The starting design is an antibody Fv that sits against strands and loops of a DUF5348 domain-containing protein from Treponema.

Target: MAKETITGQLTFDINSGKFWITEAEEGAPLTSLEFGDTFEVFCNGKWVETGIEITNDDEGNLLFKLKNTNFAGILDGLEVRQEIQKP

Starting design: VH: QVQLVQSGAEVKKPGSSVKVSCKASGGNFNLYVISWVRQAPGQGLEYLGYIFPLVDYKNYNEKFKGRVTITADKSTSTAYMELSSLRSEDTAVYYCARFPWTPFSPDGDLDVWGQGTMVTVSS VL: DVVMTQSPLSLPVTLGQPASISCRSSQSLLTSSGNNILNWFQQRPGQSPRRLIYKASYRDSGVPDRFSGSGSGTDFTLKISRVEAEDVGVYYCMQDKQQPYTFGQGTKLEIK

Computed backbone of the complex, before any changes:
């Protein structure tokens, strides 16, 4: 069973309502991320296991957050990776 | 402009369930946070919970979590609220509403309410 | 749960006179951003509710300027500078800072 690590930037596509890992240089979509998916984000020199969740801000608005991190609000551009199974 | 149209009035027996629909028109349904609020006759407003259809995220008032189910069908732009194990004290008008709680809603959005659905629970 | 307490619960007012409705929350609604996460709703007889005020003091579009909100922390006030016949209805404060979101009991405004 073959596994592949997809590394790129986190990007939210509002038209589809999906997060993607996109190619760092040209932004090409590599794989989609769903709510409930586990992946890793690079912060403070290390990879942190995370997932996308929704939280309230200080004004009662809903916003996206990365679990186990302080990243919240605009998540685009964060360096992320996910291990997937090759078909 | 956004409009919310609810299903018609229901008369139910105790112990049964009711499912109220809330069909949205105008705007992008996936980006709405659709809330459910009820009002017993002559009483105040009580918040039940919400759904964010874009990501199928739900939040329930703990008072109702065991009995209320909130869902959405993105293909028909319709939200649903189902209340089970009905009791006479569940007799109320049930409203769906869109509140501007998400950064994806257009700026200057007003709250939008459905017309309300009367649910009467009696023998 | 954050308990929202309104007073008075019944408010008979003479046309053209001011009205004032108080709302007290059991916990502070003030955020670190300096906003108070408190709303005022109006429900005219036989109608769905309508928001008048958000963040304690901001009027929604289309709300007459005779309506004003004030207060901070736990104490809030809705004022109507000159009551008109169309203002008859029930007024609710509501907090959306902390789940579950909660309403006050309502204040019924009547013309005497």
């Amino acid at each position: 069973m073959a596994k592949e690590t997809i590394t790129g930037q986190l990007t939210f596509d509002i038209n589809s309502g999906k997060f993607w890992i996109t190619e760092a240089e040209e932004g090409a979509p590599l794989t989609s991320l769903e709510f409930g998916d586990t992946f890793e984000v690079f912060c403070n020199g290390k990879w942190v296991e995370t997932g996308i969740e929704i939280t309230n801000d200080d004004e009662g608005n809903l916003l996206f957050k990365l679990k186990n991190t302080n990243f919240a609000g605009i998540l685009d551009g964060l360096e992320v990776r996910q291990e997937i199974q090759k078909p | 402009q956004v409009q919310l149209v609810q299903s018609g009035a229901e008369v139910k027996k105790p112990g049964s369930s009711v499912k109220v629909s809330c069909k949205a028109s105008g705007g992008n349904f996936n980006l709405y946070v659709i809330s459910w609020v009820r009002q017993a006759p002559g009483q105040g407003l009580e918040y039940l919970g919400y759904i964010f259809p874009l990501v199928d995220y739900k939040n329930y008032n703990e008072k109702f979590k065991g009995r209320v189910t909130i869902t959405a069908d993105k293909s028909t732009s319709t939200a649903y609220m189902e209340l089970s194990s009905l009791r006479s004290e569940d007799t109320a008008v049930y409203y769906c509403a869109r509140f501007p709680w998400t950064p994806f809603s257009p700026d200057g959005d007003l709250d939008v309410w459905g017309q309300g659905t009367m649910v009467t629970v009696s023998s | 749960d954050v308990v929202m307490t309104q007073s008075p619960l019944s408010l008979p007012v003479t046309l053209g006179q001011p009205a004032s409705i108080s709302c007290r929350s059991s916990q502070s609604l003030l955020t670190s951003s300096g906003n108070n996460i408190l709303n005022w709703f109006q429900q005219r007889p036989g109608q769905s509710p309508r928001r008048l005020i958000y963040k304690a003091s901001y009027r929604d579009s289309g709300v007459p300027d005779r309506f004003s909100g004030s207060g901070s922390g736990t104490d809030f006030t809705l004022k109507i500078s000159r009551v008109e016949a169309e203002d008859v209805g029930v007024y609710y404060c509501m907090q959306d800072k902390q789940q579950p979101y909660t309403f006050g009991q309502g204040t019924k405004l009547e013309i005497k």

The structures and binding outcomes here are all predictions, with no experimental measurements behind them. Numbering is sequential along each chain. Binder residues are marked VH or VL, and unmarked residues belong to the target.

The heavy chain covers a mostly hydrophobic surface that includes F12, I14, G17, F35, I54 and L62. The light chain makes largely polar contacts with N56, D58 and E59. Each variant is built on the baseline, the best design so far, and compared with it.

Q: VH F52 only grazes I54 and L62, while VH W101 shares a backbone hydrogen bond with L62. What does VH F52W + VH W101K do?

A: The modelled interaction gets much stronger, and this variant becomes the baseline. VH W52 packs against I54, L62 and F64, while VH K101 keeps the backbone bond and touches N61. The larger ring plausibly fills a hydrophobic gap, though the two mutations cannot be credited separately.

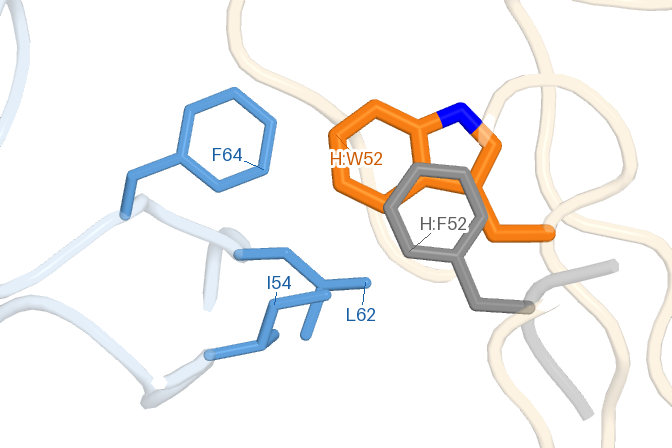
VH F52W, with the old side chain gray, the new one orange, and target residues I54, L62 and F64 blue. Dashes in these pictures mark polar contacts in a single prediction; some don't hold up in repeat predictions, and the text doesn't count them.

Q: VH L54 rests on F12, I14 and G17. How does VH L54F fare?

A: It is a poorer predicted binder and is set aside. The phenylalanine reaches F64 but leaves I14, and the pose shifts, suggesting that the ring fits this space less well than leucine.

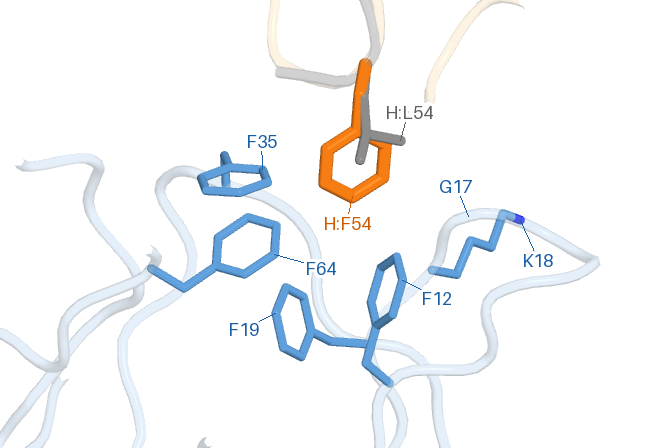
VH L54F near F12, G17 and F64, with the old binder overlaid on the new pose.

Q: VH V55 contacts F12, G17, F35 and F64, and VL N35 hydrogen-bonds to the D58 backbone. What follows from VH V55M + VL N35H?

A: Predicted binding is about the same, so the baseline stays. The methionine trades F12 and G17 for I54, and the histidine hydrogen-bonds to E59. Both may be tolerated, or their effects may cancel.

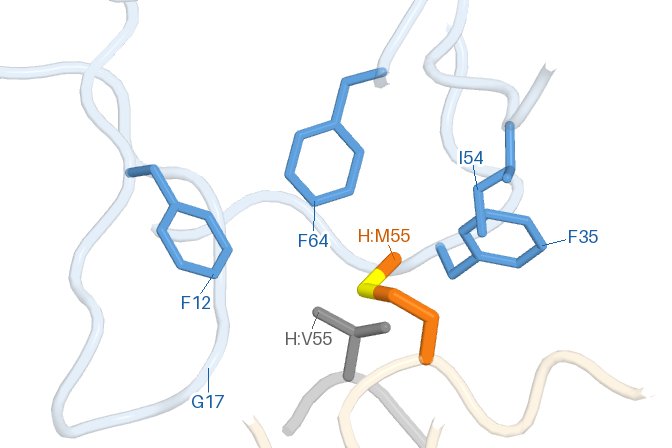
VH V55M among F12, G17, F35, I54 and F64.

Q: VL K55 forms a salt bridge with E59. What happens with VL K55Y?

A: The modelled interaction hardly changes, and the lysine stays. Tyrosine hydrogen-bonds to E59 instead, so a positive charge seems dispensable here.

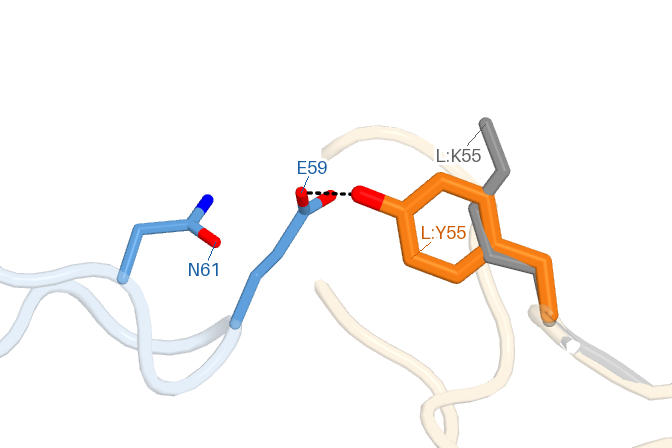
VL K55Y beside E59 and N61, with the old binder overlaid on the new pose.

Q: With VH V55 lying against F12, G17, F35 and F64, what is the effect of VH V55Y?

A: The modelled interaction gets weaker, and valine is retained. Tyrosine touches F35, I54 and F64 but loses F12 and G17 as the binder moves. A rigid ring is probably harder to accommodate than valine or flexible methionine.

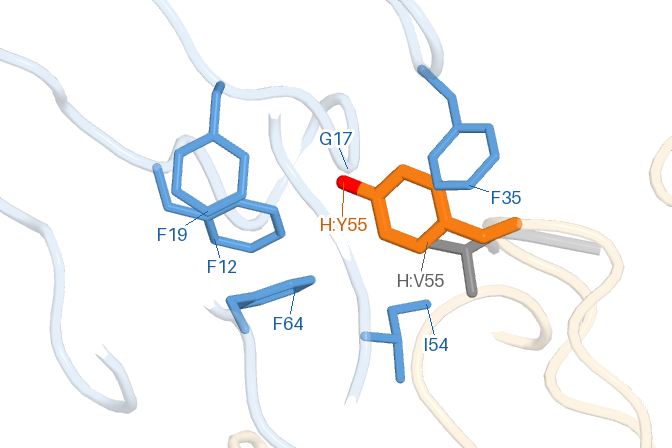
VH V55Y near F12, F35, I54 and F64, with the old binder overlaid on the new pose.

Q: VH W52 covers I54, L62 and F64, and VH F104 meets F12, I14 and F64. How does VH W52V + VH F104I compare?

A: This is a poorer predicted binder and is not kept. Valine only brushes I54 and L62, isoleucine loses I14, and the backbone bond between VH K101 and L62 disappears. Losing the tryptophan's broad surface is a likely cost, although the pair does not isolate it.

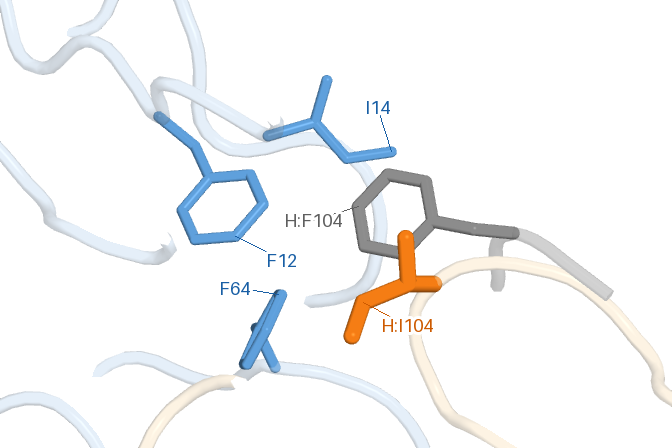
VH F104I beside F12, I14 and F64.

Q: VH Y57 leans on I54. What does VH Y57W bring?

A: Predicted binding stays level, and the baseline holds. Tryptophan reaches F35 as well as I54, while VL T31 loses its hydrogen bond to the D58 backbone. Wider contact at one position need not improve the whole interface.

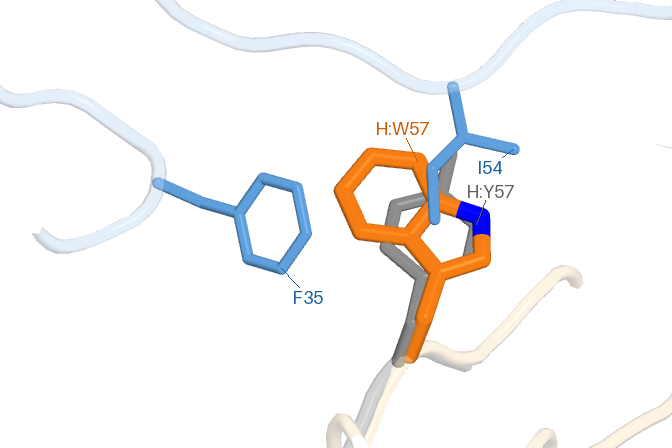
VH Y57W with F35 and I54.

Q: VH P103 touches L62, and VL I37 lies against E59. What comes of VH P103L + VL I37M?

A: The modelled interaction is much the same, and neither mutation is kept. Leucine, which has the backbone NH that proline lacks, forms a backbone hydrogen bond with L62 and contacts L63, F64, G73 and I74. Methionine adds contact with D58. Losses elsewhere, at N61 and the D58 backbone, may offset these gains.

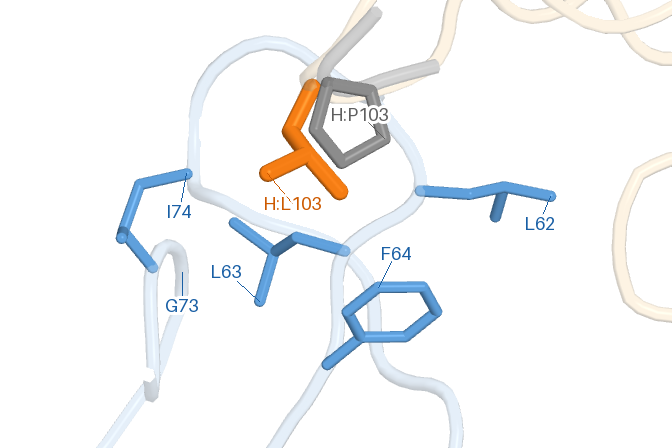
VH P103L among L62, L63, F64, G73 and I74.

Q: VH V55 still sits among F12, G17, F35 and F64. How does VH V55H do?

A: Histidine gives a poorer predicted binder, so valine stays. Like tyrosine, it gives up F12 and G17 for I54 and shifts the pose, supporting the idea that rings fit badly here.

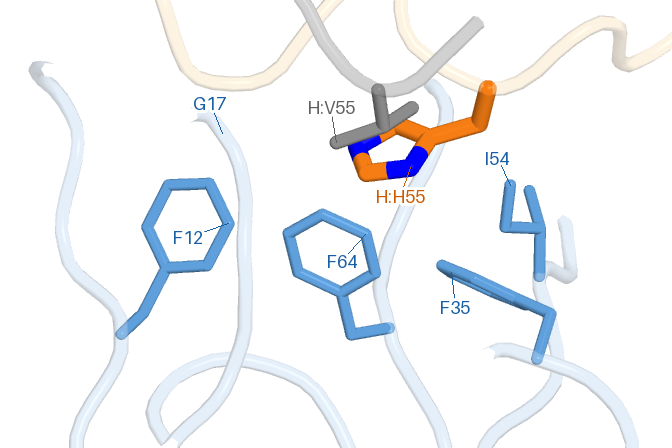
VH V55H near F12, G17, F35, I54 and F64.

Q: VH Y57 contacts I54, and VH P103 contacts L62. What about VH Y57M + VH P103I?

A: There is little change in predicted binding, and the baseline stands. Methionine adds F35, while isoleucine bonds backbone to backbone with L62 and meets L63 and F64. Contacts with N61 and the D58 backbone are again lost, perhaps balancing the additions.

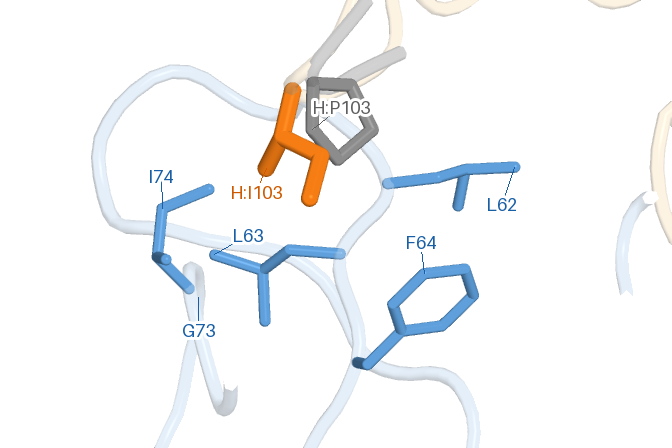
VH P103I beside L62, L63 and F64.

Q: VH L31 makes only slight contact with I14, while VH V55 packs against F12, G17, F35 and F64. What results from VH L31Y + VH V55Y?

A: The modelled interaction gets far weaker, and the variant is dropped. Its pose is too uncertain for contacts to be read. VH V55Y was unfavorable alone, and the second tyrosine may compound the problem.

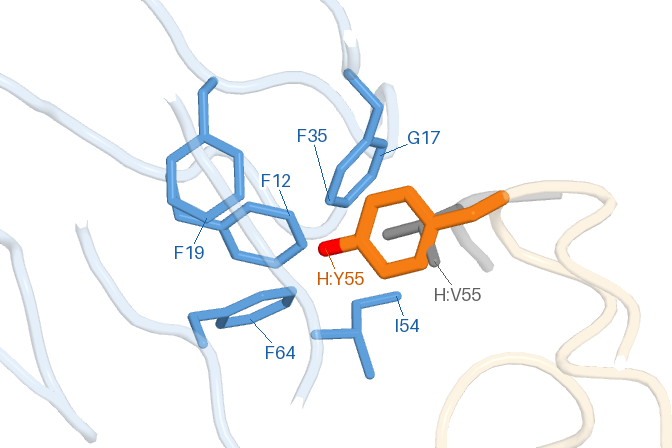
VH V55Y with F12, G17, F35, I54 and F64.

Q: VL I37 rests against E59. What does VL I37Q change?

A: It makes a poorer predicted binder, so isoleucine remains. Glutamine keeps the E59 contact and adds hydrogen bonds to the backbones of D58 and G60. Those bonds may not repay the cost of stripping water from its amide.

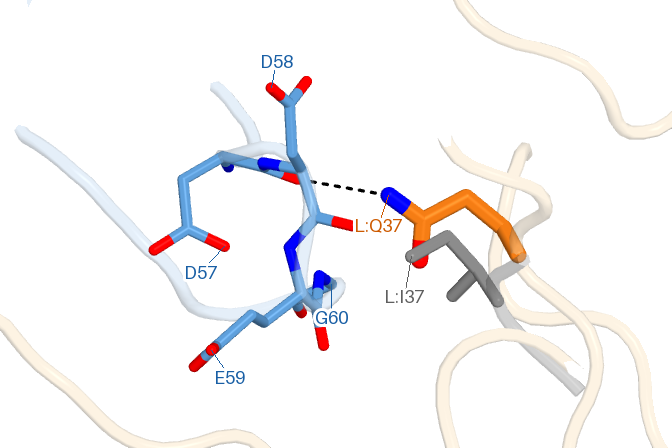
VL I37Q alongside D57, D58, E59 and G60.

Q: VH F104 packs against F12, I14 and F64. Where does VH F104T lead?

A: The modelled interaction gets stronger, making this the new baseline. Threonine keeps only I14, while VH Y57 gains L62, VH P103 gains F64 and some other contacts are lost. These exchanges do not clearly explain the improvement.

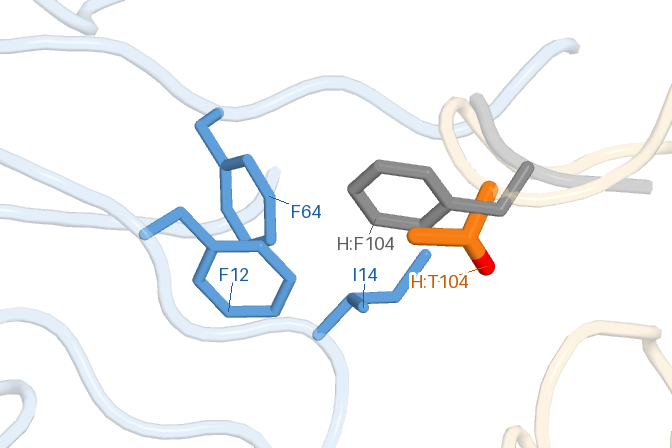
VH F104T next to F12, I14 and F64.

Q: VH K101 now hydrogen-bonds to the backbones of E59 and L62, and VL D96 skims E59 and G60. How does VH K101L + VL D96T perform?

A: The pair weakens the modelled interaction and is set aside. Leucine keeps the L62 bond and touches N61 but loses the E59 bond, while the threonine's backbone bonds to N56. Removing a positive charge beside an acidic loop may be the cost, but either mutation could be responsible.

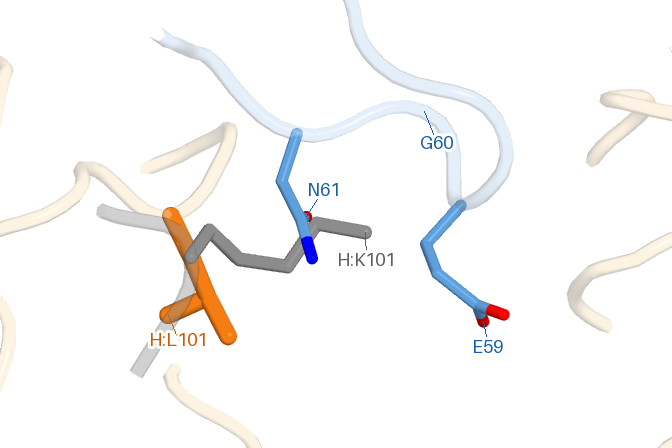
VH K101L near E59, G60 and N61.

Q: VL D96 has only glancing contact with E59 and G60. What does VL D96L do?

A: Predicted binding is essentially unchanged, and aspartate stays. Leucine scarcely reaches N56 and G60, so this position appears peripheral.

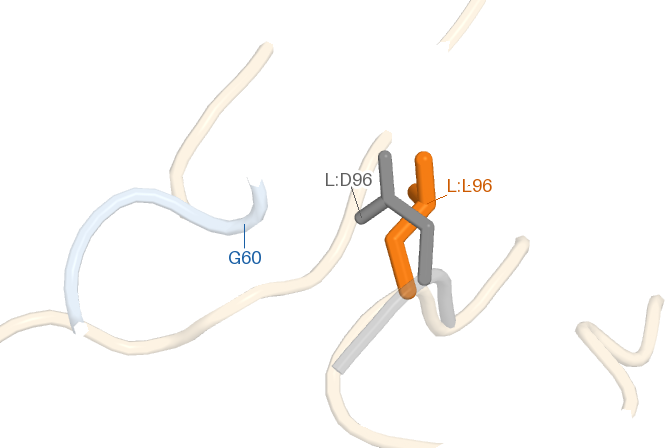
VL D96L near G60, with the old binder overlaid on the new pose.

Q: VH Y50 lies on L62, and VL I37 on E59. What is the outcome of VH Y50I + VL I37E?

A: The variant is a far poorer predicted binder and is discarded. VH I50 hardly reaches L62, and VL E37, though touching E59 and G60, puts its negative charge close to that of E59. Repulsion and lost packing may both contribute.

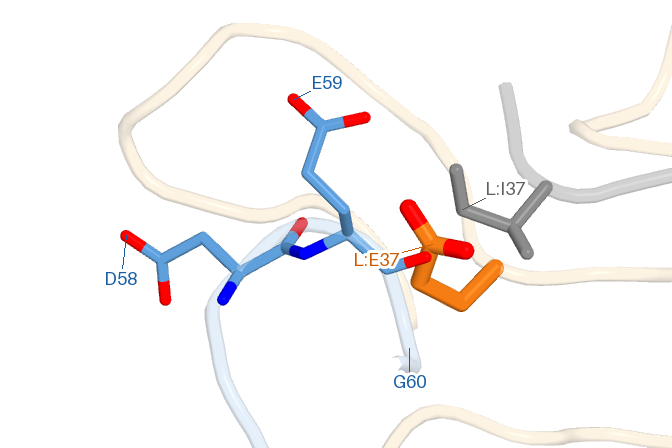
VL I37E beside D58, E59 and G60.

Q: VH T104 touches I14, and VH D111 has no consistent contact with the target. What happens with VH T104F + VH D111I?

A: The modelled interaction gets stronger, and both mutations enter the baseline. The restored phenylalanine regains F12 and F64, and framework residue VH K74 hydrogen-bonds to the S16 backbone. Only VH D111I separates this variant from the earlier baseline with VH F104, so the advantage over that design traces to the isoleucine. It makes no steady target contact either, and may act indirectly through loop shape.

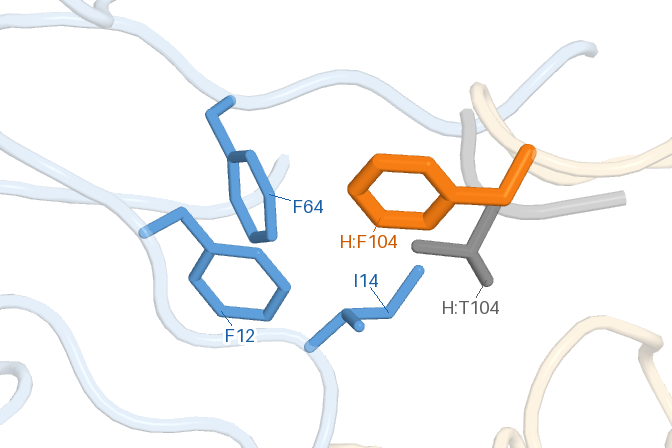
VH T104F against F12, I14 and F64.

This last variant is the best overall and a far better predicted binder than the start, from which it differs by VH F52W + VH W101K + VH D111I.

Final design: VH: QVQLVQSGAEVKKPGSSVKVSCKASGGNFNLYVISWVRQAPGQGLEYLGYIWPLVDYKNYNEKFKGRVTITADKSTSTAYMELSSLRSEDTAVYYCARFPKTPFSPDGDLIVWGQGTMVTVSS VL: DVVMTQSPLSLPVTLGQPASISCRSSQSLLTSSGNNILNWFQQRPGQSPRRLIYKASYRDSGVPDRFSGSGSGTDFTLKISRVEAEDVGVYYCMQDKQQPYTFGQGTKLEIK

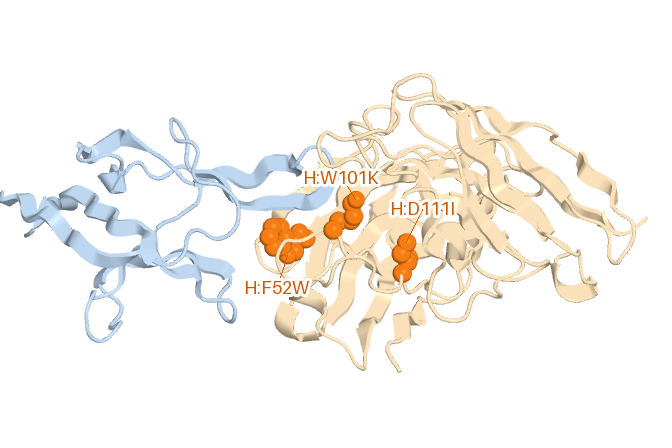
The final complex, with the target pale blue, the binder pale orange and side chains that differ from the start as orange spheres.

The predictions favor a binder that covers the target's hydrophobic surface with well-fitted side chains. That means aromatics at VH 50 and VH 52 around L62, with the tryptophan also spanning I54 and F64, and aliphatic residues at VH 54 and VH 55 against F12 and G17. Along the acidic loop, they favor lysine at VH 101, whose backbone also pairs with L62, a nonpolar residue at VL 37, and small polar partners for D58 and E59 such as VL S32 and VL N35.

Isoleucine is preferred to aspartate at VH 111, and either phenylalanine or threonine can serve at VH 104. VH 57, VH 103, VL 55 and VL 96 appear tolerant. The changes to avoid are rings at VH 54 or VH 55, polar or acidic residues at VL 37 and, judging from paired mutations, smaller side chains at VH 50 or VH 52.